Designing a minibinder for a PilZ domain-containing protein

The starting design is a 75-residue minibinder that lays its first and third helices against a patch made mostly of strands. Its target is a PilZ domain-containing protein from unclassified Candidatus Rokubacteria, possibly just one domain of it. Nothing here is measured in a lab: structures and outcomes alike are computed.

Target sequence: MDPLTCPKCRSQFVRRVGRDGAVERLLSVAYVYPFRCQICELRFKRLRWGERYVRVELDRRDFTRVPTAIWAAVVWQGRQSQGTVRDLSVAGCWLEIDAPIPVGELLRLTLEPEDEAPIHVEVAEVRSVQGGRAGVRFVRVEPVHRERLCQTVADLLTAAPPASPPG

Starting design: SRREEARRLYLRFKRMMAEQGDLDYFDEFMREYAREQGMPGLAGDDYSVIATHQTIVDFMEFLKEKKAEAARRAQ

The predicted pose of the binder on its target:
């Protein structure tokens, strides 16, 4: 089995994603499927034998979240608090915080992975809240910090145990 | 509704920019953005009809460029 790599950044961390539109549905008859690079976010297509019935539409996410425990500083409405990132991808995270922030709120995050430079997320949006935890989408990350984020995610993916189901 | 979600997104982002002192840049950006969208008469909270997550991304890039220019001129 040849490893699939991203044509842009050459990362091995690519994930098959749901088909978009009639053309991609037709291409899947010829074993051509869409993929998403987990590092640089590129969406591309490749021919893949034996992968006909991968269930990507159940979780609806293009990005695998990797379990972790990374400190985060959170700024919301001009007030700073602290939390812990419980899983992470290049597109978002599951954030544990003491006080829940309502769904739809915008906040700033600084991720502080151990022994690495901080990662500033300039704008993040709360997408869900459950039990002292919030699902957060990263809306804007400056390019220097995006490179740091991508490296941290790549390191987590390299270290991750063999997988749970996608998503 | 999607329009109400867009309005809430816009107002929350506007509040974030106000808190960091960047409302003047935000107003400048939104005025030009509305003109480019063919709606030069939009003002205030009515900008919400053209605001999306992409608008946030584009504004943050605009803001970065404006602040970098200001920093260079202060040298």
């Amino acid at each position: 089995m040849d490893p699939l790599t991203c044509p842009k950044c050459r990362s091995q961390f690519v994930r098959r994603v749901g088909r978009d539109g009639a053309v991609e549905r037709l291409l899947s008859v010829a074993y051509v499927y869409p993929f998403r690079c987990q590092i640089c976010e590129l969406r591309f297509k490749r021919l893949r034998w034996g992968e006909r019935y991968v269930r990507v539409e159940l979780d609806r996410r293009d990005f695998t979240r990797v379990p972790t425990a990374i400190w985060a500083a959170v700024v919301w409405q001009g007030r700073q608090s602290q939390g812990t990132v419980r899983d992470l991808s290049v597109a978002g995270c599951w954030l544990e915080i003491d006080a829940p922030i309502p769904v739809g709120e915008l906040l700033r995050l600084t991720l502080e992975p151990e022994d690495e430079a901080p990662i500033h997320v300039e704008v993040a949006e709360v997408r869900s809240v459950q039990g002292g935890r919030a699902g957060v989408r990263f809306v804007r990350v400056e390019p220097v910090h995006r490179e740091r984020l991508c490296q941290t995610v790549a390191d987590l993916l390299t270290a991750a145990p063999p997988a749970s189901p996608p998503g | 509704s999607r329009r109400e979600e867009a309005r809430r997104l816009y107002l929350r982002f506007k509040r974030m920019m106000a808190e960091q002192g960047d409302l003047d840049y935000f107003d400048e950006f939104m005025r030009e953005y509305a003109r480019e969208q063919g709606m030069p008469g939009l003002a205030g909270d009515d900008y919400s009809v053209i605001a999306t997550h992409q608008t946030i991304v584009d504004f943050m890039e605009f803001l970065k460029e404006k602040k970098a220019e200001a920093a260079r001129r202060a040298q």

Helix 1 gathers L9, R12, F13 and M16 around the target's L106. Helix 3 covers the target's V123 and V139 and forms salt bridges with its R140 and E142. Each trial makes one or more swaps in the incumbent, the best binder so far, and is compared with it.

1. Q: Does a variant with M16F and V57P retain, exceed or fall short of the incumbent's binding? A: It is predicted to fall short. In helix 1, M16 rests on the target's L106, L107 and R108, while V57 only grazes the target's V139. The variant cannot be placed reliably. Proline may disrupt helix 3, though the paired swaps leave the cause open.

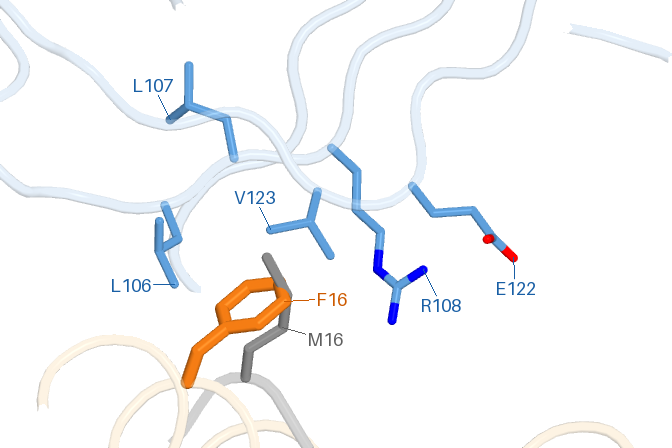
M16F beside the target's L106, L107 and R108, with the old side chain gray, the new one orange and target residues blue. Each close-up shows one of several predicted models, with close polar atoms joined by dashes; only those that persist from model to model count as bonds in the text.

2. Q: Are F13L and M16G together positive, negative or null for affinity? A: Strongly negative, by prediction. Both original helix 1 residues lean on the target's L106, and the variant finds no dependable pose. Shrinking one side chain and deleting the other probably uncovers this hydrophobic patch, and glycine may loosen the helix.

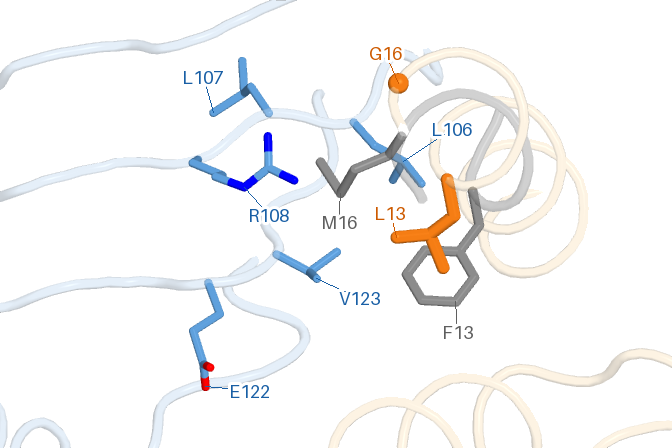
M16G and F13L, overlaid on the incumbent's pose, near the target's L106, L107 and R108.

3. Q: If the H53Y variant were built, would it beat the incumbent at binding? A: Probably not; it is expected to fall short. From helix 3, H53 hydrogen-bonds to the target's E125 and lies against its R137 and V139. The variant's placement is uncertain, but tyrosine's longer reach may spoil that hydrogen bond.

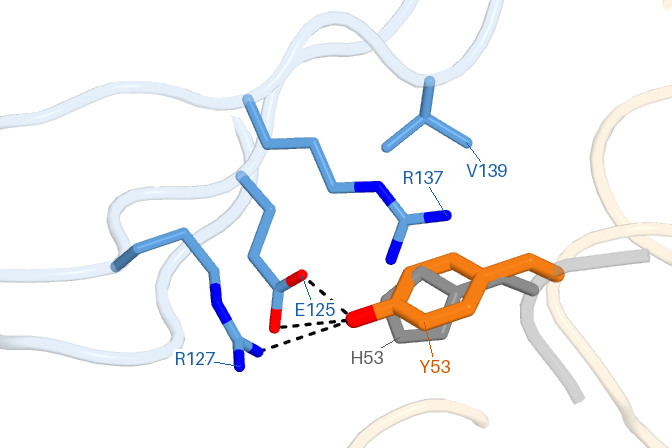
H53Y with the target's E125, R137 and V139.

4. Q: Is the interaction likely to be reinforced by R15V? A: No, it is predicted to be badly undermined, with no clear pose. R15, in helix 1, only brushes the target's Q77 and E105, so its contacts hardly explain the drop. Perhaps the positive charge near E105 matters, or valine suits the helix poorly.

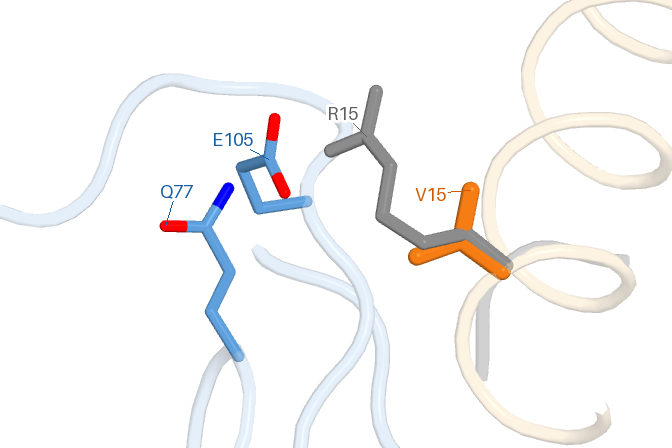
R15V, overlaid on the incumbent's pose, with the target's Q77 and E105.

5. Q: Do R12W and K64H strengthen binding? A: No, predicted binding gets much weaker. R12 forms a salt bridge with the target's E105 and a hydrogen bond to its G104 backbone, while K64, in helix 3, pairs with the target's E142. No reliable pose emerges. Losing either positive charge could be responsible.

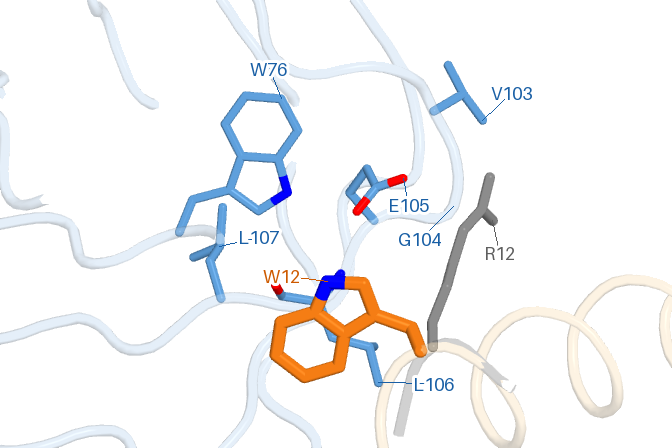
R12W, overlaid on the incumbent's pose, near the target's G104, E105 and L106.

6. Q: Does I56F retain, exceed or fall short of the incumbent's binding? A: It falls far short in the prediction. I56 sits in helix 3 against the target's V123 and V139. The variant has no settled position, possibly because a rigid ring is too bulky for the space beside those valines.

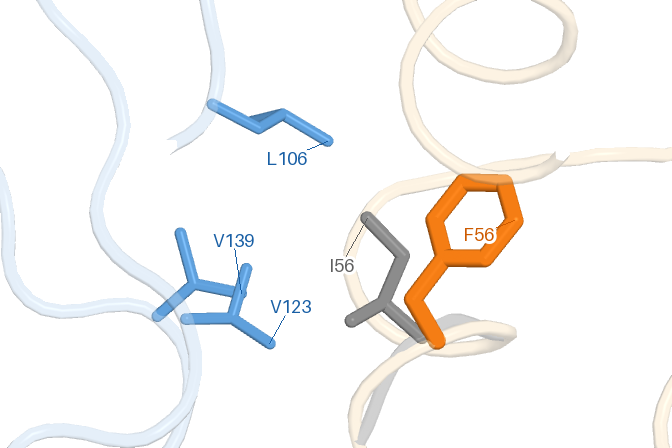
I56F, overlaid on the incumbent's pose, with the target's L106, V123 and V139.

7. Q: Is L9M positive, negative or null for affinity? A: Negative, the prediction suggests. L9 presses on the target's L106 from helix 1, and with methionine the binder's placement becomes doubtful. Both are hydrophobic, so leucine's branched, less flexible shape may be what suits this spot.

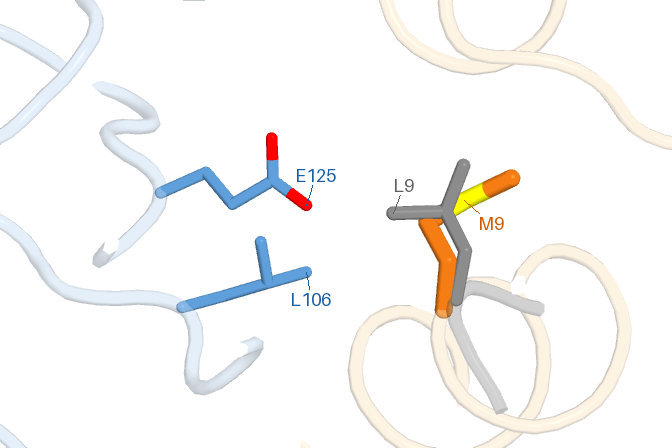
L9M with the target's L106 and E125.

8. Q: Would a variant built with M16I and E19D outbind the incumbent? A: Probably not; it is predicted to fall well short. M16 spans the target's L106 to R108, and E19, a turn further along, touches the target's loop residue Q77. The variant has no trustworthy pose. Both replacements reach less far and favor helices less, so either could contribute.

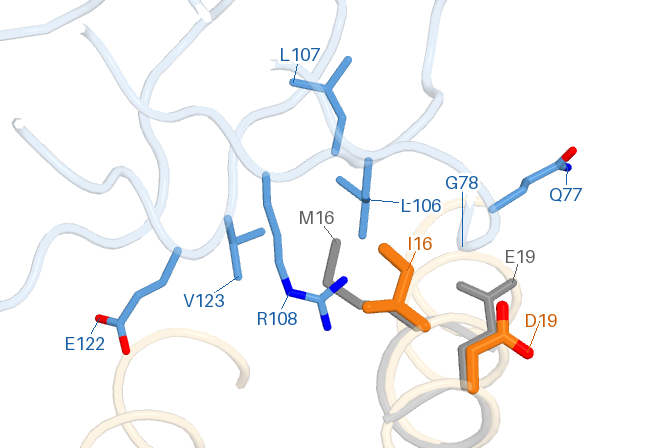
M16I and E19D, overlaid on the incumbent's pose, near the target's Q77, L106 and R108.

9. Q: Are E19Q and E61L likely to reinforce the interaction? A: No, they are expected to undermine it severely, and the pose is unresolved. E19 meets the target's Q77, and E61, in helix 3, forms a salt bridge with the target's R140. Leucine offers arginine no polar partner, a plausible cost, but E19Q may share the blame.

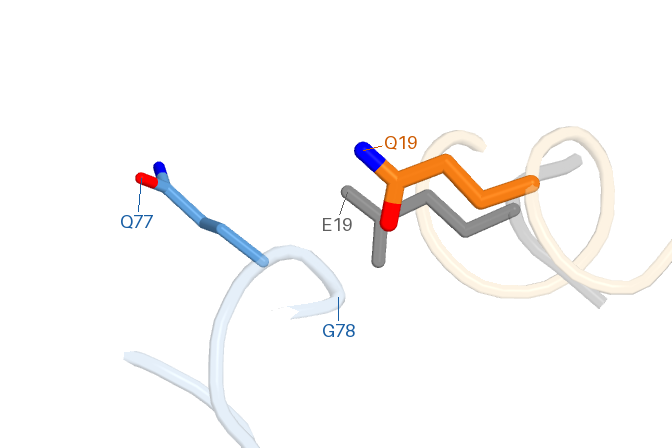
E19Q, overlaid on the incumbent's pose, with the target's Q77 and G78.

10. Q: Do M16F and K64R strengthen binding? A: Yes, predicted binding strengthens, and this variant becomes the incumbent. F16 keeps methionine's contacts and also reaches the target's V123. R64 gives up the salt bridge with the target's E142, resting on its P143 and near the like charge of its R140. The binder's V57 backbone gains a hydrogen bond to R140, while L9 loses its packing and R12 and Q20 lose hydrogen bonds. The ring's wider coverage may explain the gain, which would point to proline as the trouble in trial 1, but neither swap is tested alone.

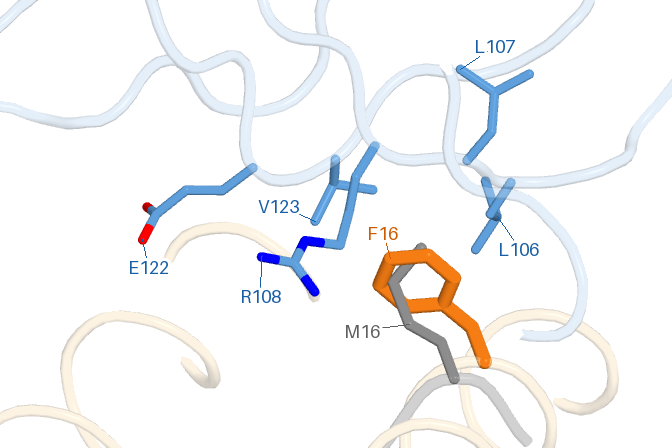
M16F with the target's L106, L107, R108 and V123.

11. Q: With M17I and L42A, does the binder retain, exceed or fall short of the incumbent's binding? A: It is predicted to exceed it, and both swaps are kept. Neither position 17 in helix 1 nor position 42 in a loop steadily touches the target, before or after. Yet R12 and Q20 regain hydrogen bonds to the target's G104 backbone and R108, respectively, suggesting that helix 1 settles differently.

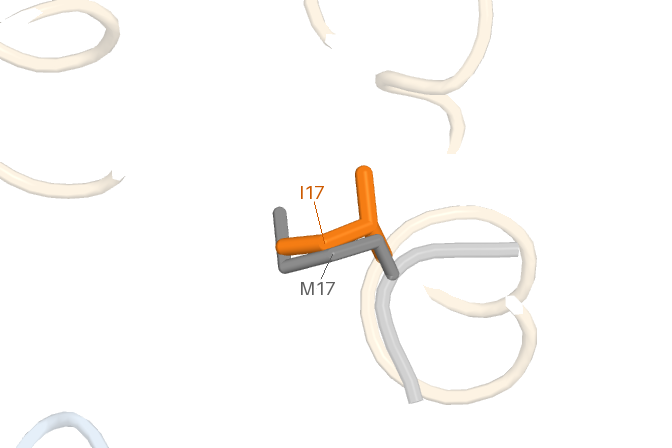
M17I, with no target residue close enough to draw.

12. Q: Is A51F positive, negative or null for affinity? A: Positive, according to the prediction, so it joins the incumbent. This loop position makes no lasting target contact as either residue, and the binder's V57 stops packing on the target's V139. The contacts do not explain the gain.

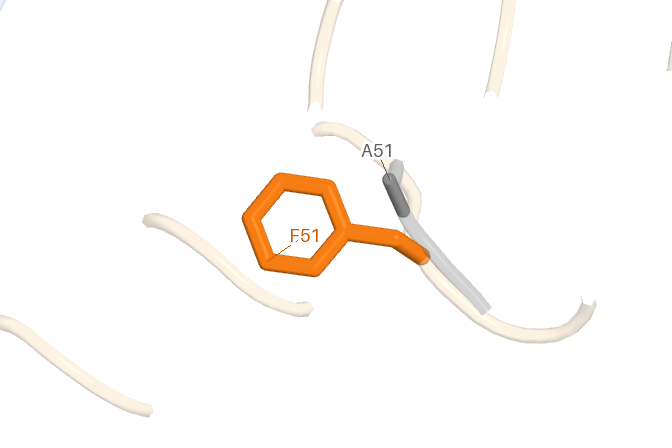
A51F, with no target residue close enough to draw.

13. Q: If the E61Y variant were built, would it beat the incumbent? A: Probably not; its modelled binding is weaker. Tyrosine trades the salt bridge with the target's R140 for a glancing touch, and the V57 backbone loses its hydrogen bond to that arginine. A new salt bridge from R64 to the target's E142 apparently fails to compensate.

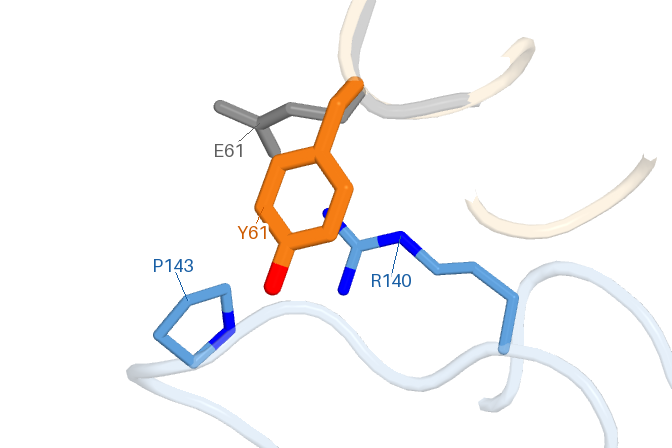
E61Y with the target's R140 and P143.

14. Q: Is the interaction likely to be reinforced by M60E? A: No, it is predicted to suffer greatly. From helix 3, M60 lies across the target's E122, V123 and R140, and glutamate keeps only the last two. R64 now touches the target's E142, but V57 loses its hydrogen bond to R140. A negative charge is probably unwelcome against a valine and near another glutamate.

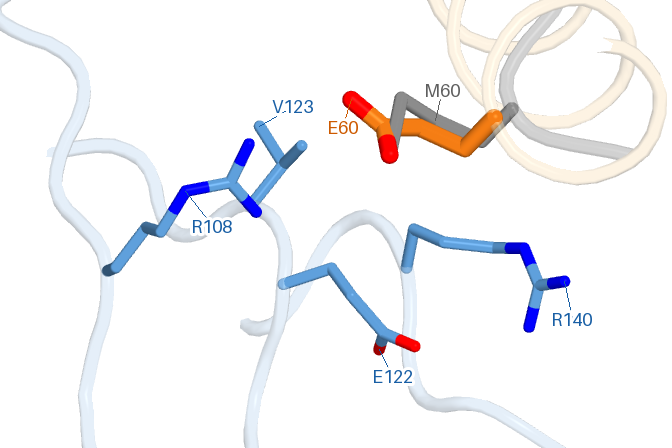
M60E with the target's E122, V123 and R140.

15. Q: Does E61S strengthen binding? A: No, predicted binding stays about the same, and the incumbent stands. Serine replaces the salt bridge to the target's R140 with a hydrogen bond. Set beside leucine and tyrosine, this suggests that a well-placed polar contact matters more here than charge.

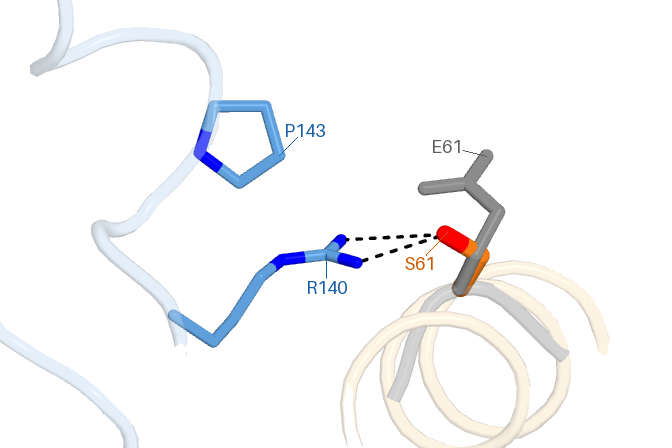
E61S with the target's R140 and P143.

The best design comes from trial 12 and carries M16F, M17I, L42A, A51F and K64R. It is predicted to bind far better than the start, with a confidently modelled interface.

Final design: SRREEARRLYLRFKRFIAEQGDLDYFDEFMREYAREQGMPGAAGDDYSVIFTHQTIVDFMEFLREKKAEAARRAQ

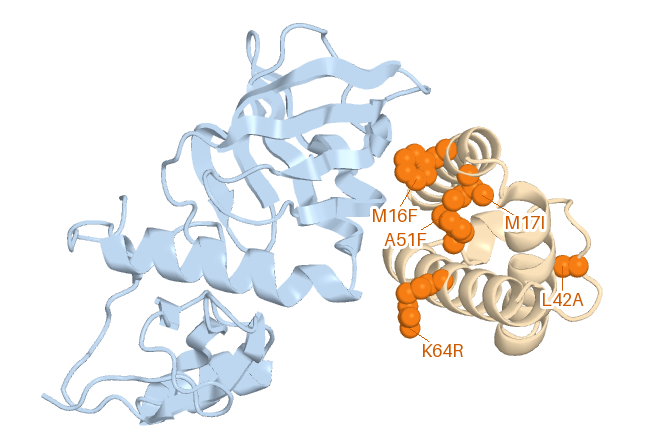
The final complex, with the target pale blue, the binder pale orange and the changed side chains as orange spheres.

The predictions favor hydrophobic cover for the target's L106, V123 and V139: aromatic F13 and F16, compact I56 and uncharged M60 on the binder. Around that core, they favor positive R12 and R15 facing the target's E105, H53 hydrogen-bonding to its E125, E19 against its Q77, and glutamate or serine at binder position 61 to engage its R140. They disfavor larger rings at binder positions 53, 56 and 61, an acid at 60, valine at 15 and methionine at 9. Proline in helix 3, shorter side chains at 16 and tryptophan at 12 also look risky, though each is tried only alongside another swap.